User: How can a nanobody grip a surface where oily helical side chains lie beside a cluster of acids? The target is a response regulatory domain-containing protein from an unclassified Bacteriovorax.

Target: MTGKYKFLLVDDEPDIREIYEIFLSNILGKDFKFHFFLNGEECMKFMQNNCTPEDKVFVITDINMPVMDGFTLLKNLKESFQKVEVALCSAYDTNDYKCKGRDLGAIEFLPKPVDFERVASMIEERISS

Starting nanobody: QVQLQESGGGLVQAGGSLRLSCKASGILVSLAIMTWYRQAPGKERELVALIDESGITATVDSVKGRFTISRDNVQNTVYLEMNNLKPEDTAVYYCNALRQVAKASYWGQGTQVTVSS

Predicted starting complex, target first:
């Protein structure tokens, strides 16, 4: 195995960063680390500068974001990093959004408000494997 | 119009207890992540405890086991029960409401907590 999973969270709401930190550290432990980005472009820059296509990366991204939305981020990630797993998160839980995400290669669709226990569970599965 | 009004602060001796309240209007506390922050003189504001829309709570390590956040949806109020208070808990405590769907955040004016040794 070339490395452990990297966990990337993308949401244009700055306050959600600290909320993720507290919930995930309470559930997964104080030493758990993730990377947080305010938009898809910053997430792509991180991937391009710090990851190879062989790296195990799990991304949870909001869909509706400025600069680069979650669908565009998902498309770009799958084109360049075939092993990346992407879960989409949205307040708009429509079948059209779910189908579009699936067609672009998302592994999961998470409705807002964010279920932090479910997010932690998805992360824990990947840490354990 | 969203308003958050904190109350319950004051002066207390180390080892004592206080209960802070955050009364909300213009927003339902059950539809937001409700968070208590604090800011000590000369320090950055820090998250203390939160309760999400489903009622799931989390606290920072420094207050774990001493502080408890809770919510009363009928009174539209969030509480922070603070036990075994220490001088380092001295700060202005702020209530925050984050509406994830609307991507909007609202702050109260704060309530002073002072813990004397």
């Amino acid at each position: 195995m070339t490395g452990k999973y990297k966990f990337l969270l993308v949401d244009d709401e700055p306050d959600i960063r600290e909320i993720y930190e507290i919930f995930l550290s309470n559930i997964l432990g104080k030493d758990f680390k993730f990377h947080f980005f305010l938009n898809g472009e910053e997430c792509m820059k991180f991937m391009q500068n710090n990851c190879t296509p062989e790296d195990k990366v799990f991304v949870i991204t909001d869909i509706n974001m400025p600069v680069m939305d979650g669908f565009t981020l998902l498309k770009n990630l799958k084109e360049s990093f075939q092993k990346v797993e992407v879960a989409l998160c949205s307040a708009y839980d429509t079948n059209d959004y779910k189908c579009k995400g699936r067609d672009l290669g998302a592994i999961e669709f998470l409705p807002k408000p964010v279920d932090f226990e479910r997010v932690a569970s998805m992360i824990e599965e990947r840490i354990s494997s | 119009q969203v308003q958050l009004q904190e109350s319950g602060g004051g002066l207390v001796q180390a080892g004592g207890s206080l209960r802070l309240s955050c009364k909300a209007s213009g927003i339902l506390v059950s539809l937001a992540i409700m968070t208590w922050y604090r800011q000590a003189p000369g320090k950055e504001r820090e998250l203390v405890a939160l309760i999400d829309e489903s009622g799931i709570t989390a606290t920072v390590d420094s207050v774990k086991g001493r502080f408890t956040i809770s919510r009363d949806n009928v009174q539209n109020t969030v509480y922070l029960e603070m036990n075994n208070l220490k001088p380092e808990d001295t700060a202005v405590y702020y209530c925050n409401a984050l509406r994830q769907v609307a991507k909007a955040s609202y702050w109260g004016q704060g309530t002073q907590v002072t813990v004397s040794s």

Model: It has to cover the hydrophobic groups while giving buried charges partners in place of water. Structures and binding effects here are a model's computed assessment of the interface, not measurements. Numbering runs sequentially along each chain, without an antibody scheme.

User: The first step is I33K+A58S+Q100E. Binder Ile33 rests on target Ile19 and Phe116, Ala58 on Ile22 and Phe23, and Gln100 lies against Pro113 and hydrogen-bonds to Val114's backbone. What happens?

Model: The modelled interaction gets much weaker, with no reliable pose. Burying charge among hydrophobic residues may be costly, but no single swap can be blamed.

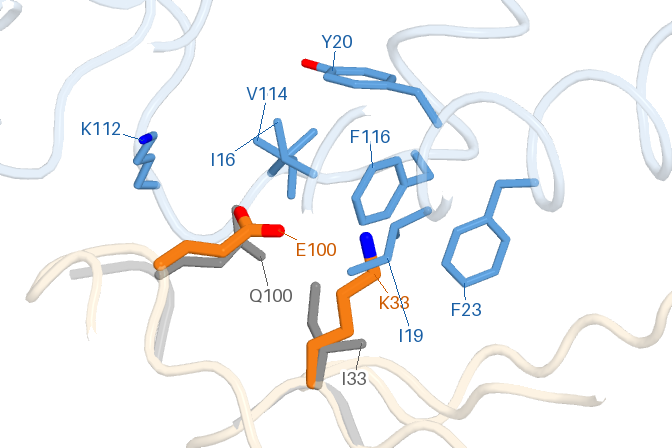
Q100E and I33K, overlaid on the earlier pose near target Ile19, Val114 and Phe116, with old side chains gray, new ones orange and target residues blue. Throughout, dashed lines are the polar contacts of just the one model drawn; only those that persist from model to model count as bonds in the text.

User: What about V101I, where the CDR3 valine touches target Ala91?

Model: It is predicted to be neutral, so the start remains the incumbent. Isoleucine also reaches target Lys112, apparently to little profit.

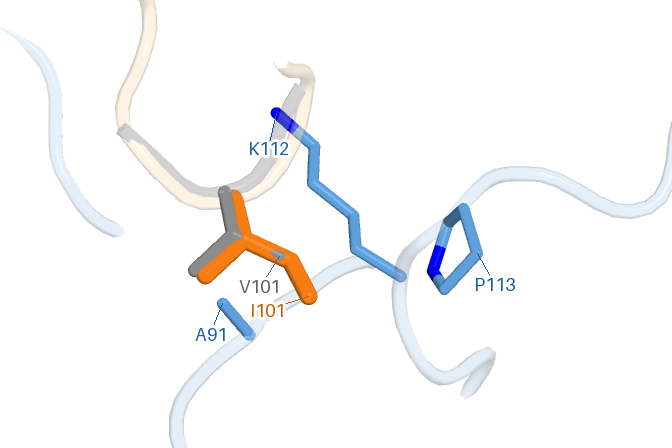
V101I beside target Ala91, Lys112 and Pro113.

User: And D52I+A58L+T59A in CDR2? Asp52 touches target Phe23, Ala58 meets Ile22 and Phe23, and Thr59's backbone hydrogen-bonds to Asn26.

Model: This is superior by the score and becomes the incumbent. Ile52 stays on Phe23, Leu58 spans Ile22, Phe23 and Asn26, and Ala59 loses the hydrogen bond. Binder Leu98 gains target Ile16, while Val60 leaves Ile22. Fuller coverage of the helix by leucine is a plausible cause, though it is not isolated.

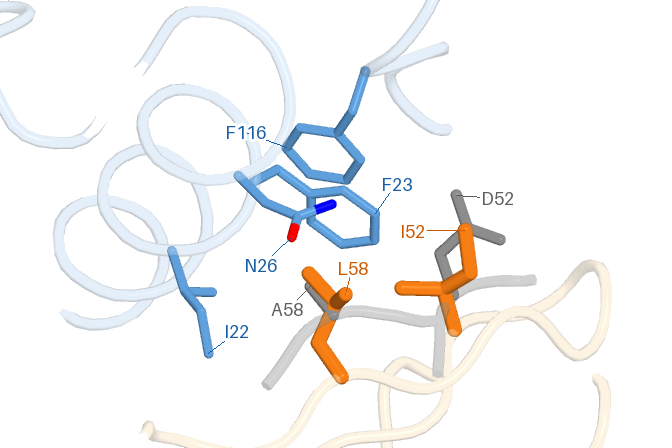
A58L and D52I with target Ile22, Phe23, Asn26 and Phe116.

User: Binder Ser105 hydrogen-bonds to target Asp15. How does S105F fare?

Model: It is predicted to be deleterious and is dropped. The ring only grazes target Glu13 and Asp15, and binder Leu98 loses Ile16. A hydroxyl probably suits this acidic edge better.

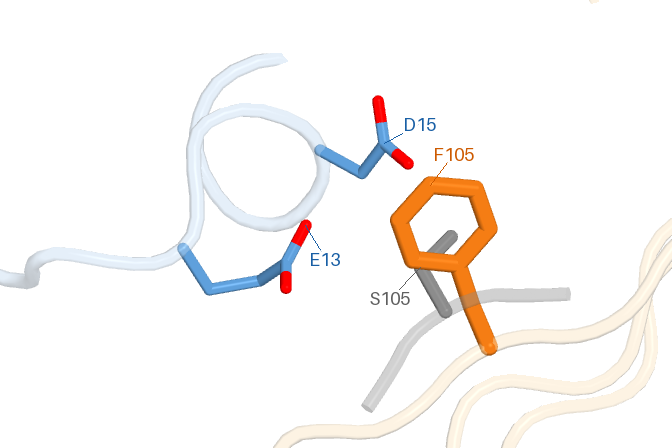
S105F near target Glu13 and Asp15.

User: Binder Leu98 lies against target Glu13 and Ile16. What does L98K do?

Model: The modelled interaction is about unchanged, and leucine stays. Lysine forms salt bridges with Glu13 and Asp15 and still touches Ile16. The cost of stripping water from those charges may cancel the gain.

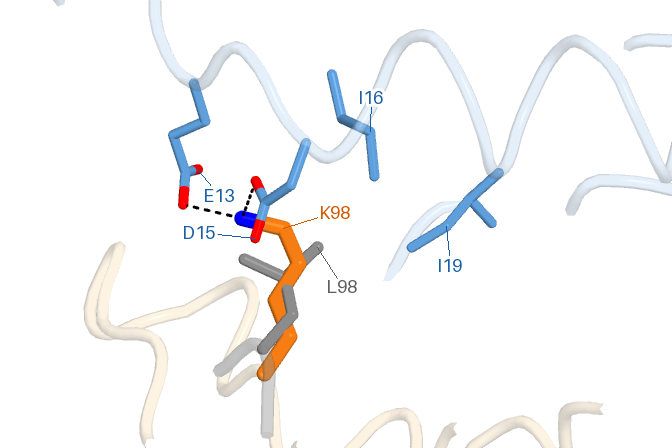
L98K among target Glu13, Asp15, Ile16 and Ile19.

User: And L98D, replacing that same leucine?

Model: That is far inferior by the score, and no dependable pose emerges. Aspartate probably repels target Glu13 and Asp15, and it lacks the carbon chain that leucine and lysine can lay against Ile16.

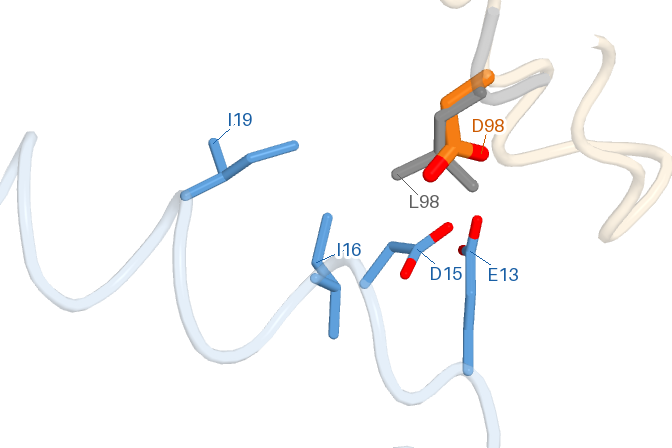
L98D with target Glu13, Asp15, Ile16 and Ile19.

User: Binder Ile56 sits on target Phe23. What comes of I56V?

Model: The swap is predicted to be neutral and is not kept. Valine still reaches Phe23, so the extra carbon seems dispensable.

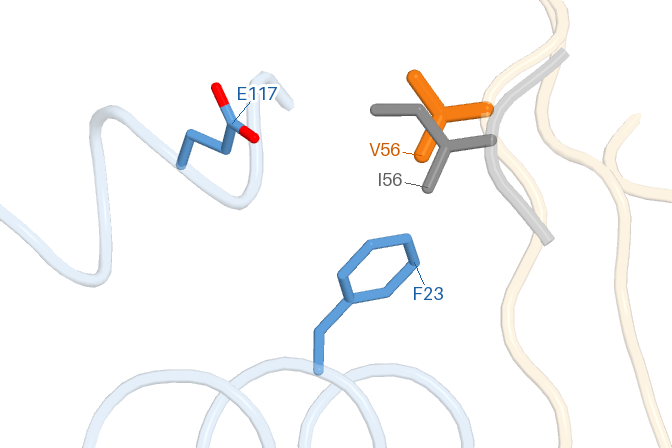
I56V beside target Phe23 and Glu117.

User: Next is E53G+V101P+K103R. Glu53 touches target Pro113 and Val101 touches Ala91. Lys103 makes salt bridges with Asp12 and Asp62 and a hydrogen bond to Asn64's backbone, near the like-charged Lys112.

Model: Together they are predicted to be strongly deleterious, leaving no trustworthy pose. Arginine may not fit lysine's acidic niche, or proline may distort CDR3, but the causes cannot be separated.

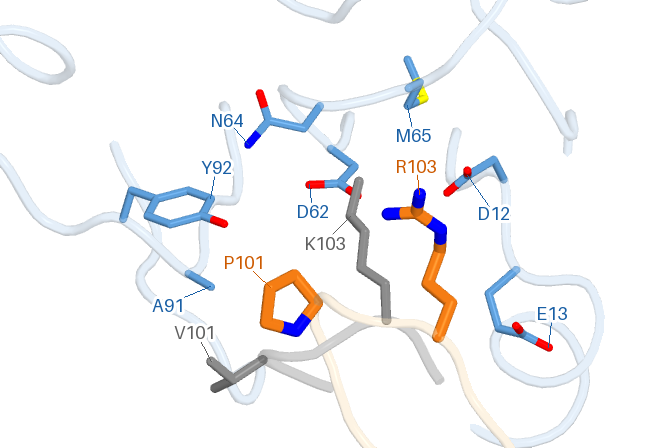
K103R and V101P near target Asp12, Asp62, Asn64 and Ala91.

User: What of I33F, where the CDR1 isoleucine meets target Ile19 and Phe116?

Model: The modelled interaction weakens greatly, so Ile33 stays. Phenylalanine keeps both partners and adds Ile16, so the contacts don't explain the loss. Its ring may be too bulky here.

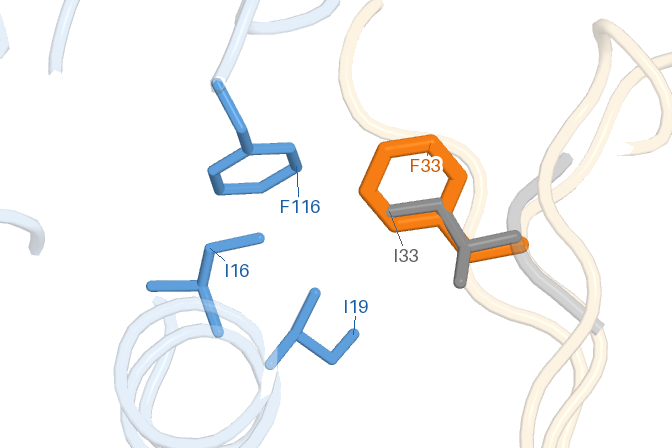
I33F against target Ile16, Ile19 and Phe116.

User: How about L50Q+L98P+A104V? Leu50 covers target Ile19 and Phe23, Leu98 meets Glu13 and Ile16, and Ala104 just brushes Glu13.

Model: By the score it is far inferior, and its pose is uncertain. A polar amide on the hydrophobic patch could be responsible, as could either swap constraining CDR3.

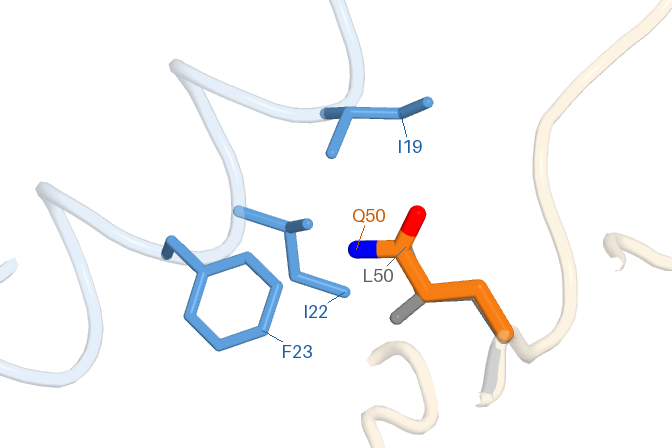
L50Q, overlaid on the earlier pose, with target Ile19, Ile22 and Phe23.

User: I52D restores the original aspartate where the incumbent's isoleucine touches target Phe23. What follows?

Model: The modelled interaction gets stronger, making this the incumbent. Asp52 also touches Phe23, and binder Ser105 now lies closer against Asp15, but the contacts offer no clear reason. The earlier CDR2 gain therefore probably came from A58L, T59A or both.

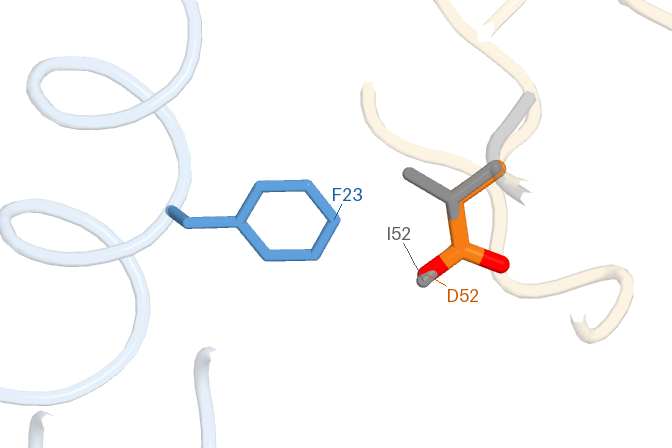
I52D beside target Phe23.

User: Then D52M+Q100Y+V101A? Asp52 touches target Phe23, Gln100 meets Pro113 and bonds to Val114's backbone, and Val101 contacts Ala91.

Model: The set is predicted to be highly deleterious and is discarded. Met52 adds Phe116, which binder Ile33 loses. Tyr100 hydrogen-bonds to target Asp11 instead of Val114, and Ala101 scarcely reaches Ala91. The new contacts may not compensate for those displaced, though no swap is singled out.

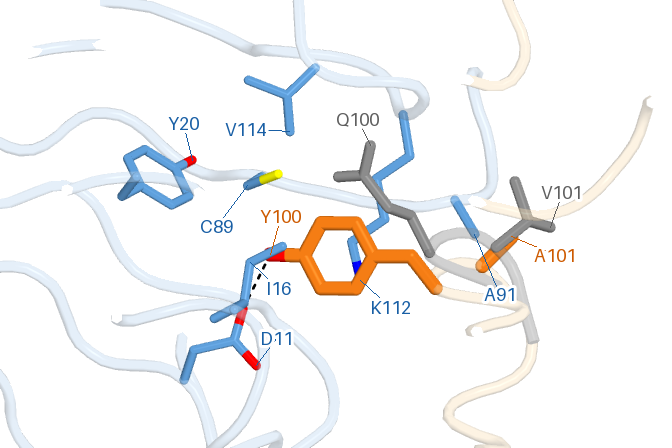
Q100Y and V101A near target Asp11, Ile16, Ala91, Lys112 and Val114.

User: Binder Ala104 only skims target Glu13. What does A104G do?

Model: It is predicted to be beneficial and joins the incumbent. Glycine's contact with Glu13 is just as faint, so the gain may come from backbone freedom that lets CDR3 settle.

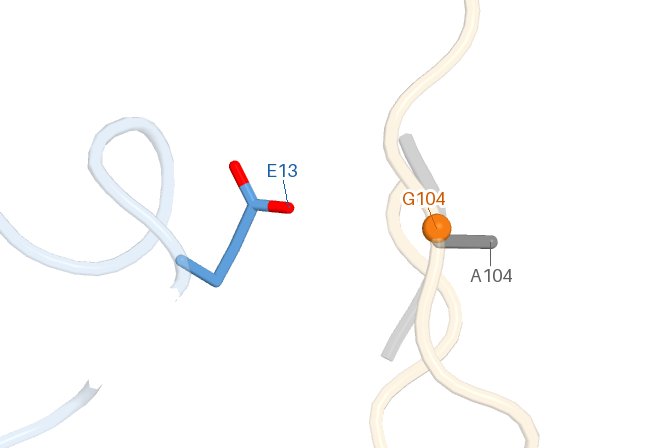
A104G near target Glu13.

User: And G104E, at that glycine beside target Glu13?

Model: It is inferior by the score, so glycine stays. Glutamate finds no lasting partner, while binder Leu98 loses Asp15 and Val101 loses Lys112. Repulsion from the acids or reduced flexibility could shift the loop.

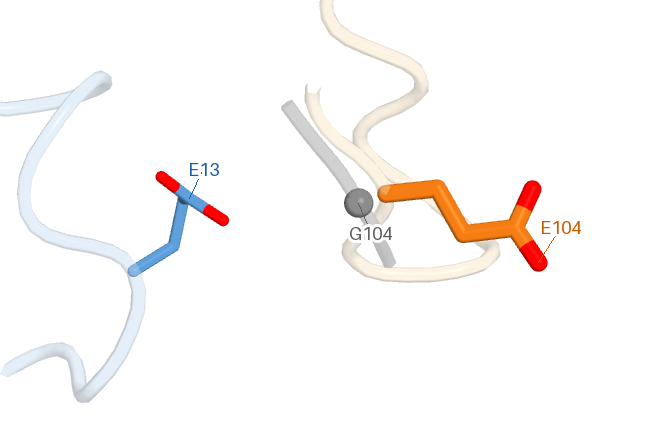
G104E near target Glu13.

User: What about T35H+L58S+S105G? Thr35 grazes target Ile19, Leu58 covers Ile22, Phe23 and Asn26, and Ser105 hydrogen-bonds to Asp15.

Model: The modelled interaction becomes far weaker, without a credible pose. Losing both leucine's coverage and serine's hydroxyl may explain it, though histidine could also crowd Ile19.

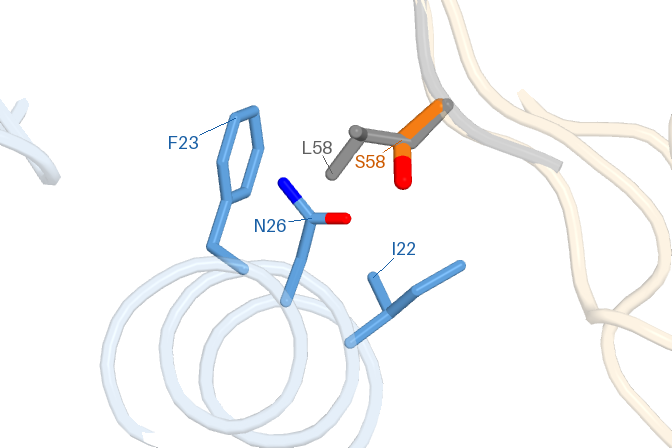
L58S, overlaid on the earlier pose, with target Ile22, Phe23 and Asn26.

User: Which design comes out best overall?

Model: The incumbent, carrying A58L+T59A+A104G, is far superior to the start by the score, and its interface is confidently predicted.

Final nanobody: QVQLQESGGGLVQAGGSLRLSCKASGILVSLAIMTWYRQAPGKERELVALIDESGITLAVDSVKGRFTISRDNVQNTVYLEMNNLKPEDTAVYYCNALRQVAKGSYWGQGTQVTVSS

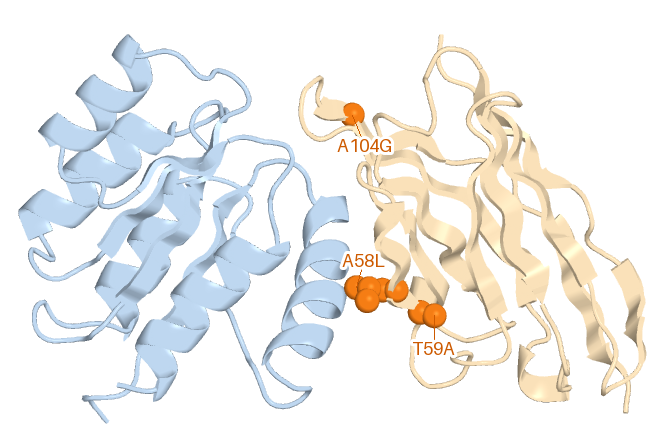
The final complex, with the target pale blue, the binder pale orange and side chains that differ from the start as orange spheres.

User: So what does this target want from a binder?

Model: The predictions favor aliphatic cover for target Ile19, Ile22, Phe23 and Phe116, supplied by binder Ile33, Leu47, Leu50, Leu58 and isoleucine or valine at 56. At 52, aspartate does better than isoleucine.

For the acidic region, the favored design pairs binder Lys103 with target Asp12 and Asp62, and has Ser105 and Trp107 hydrogen-bonding to Asp15. Binder Gln100 bonds to target Val114's backbone. Position 98 accepts leucine or lysine, 101 takes valine or isoleucine, and 104 prefers glycine.

The predictions argue against phenylalanine at 33 or 105, aspartate at 98 and glutamate at 104. Polar swaps over the hydrophobic patch and prolines in CDR3 also look risky, but were tried only in combinations.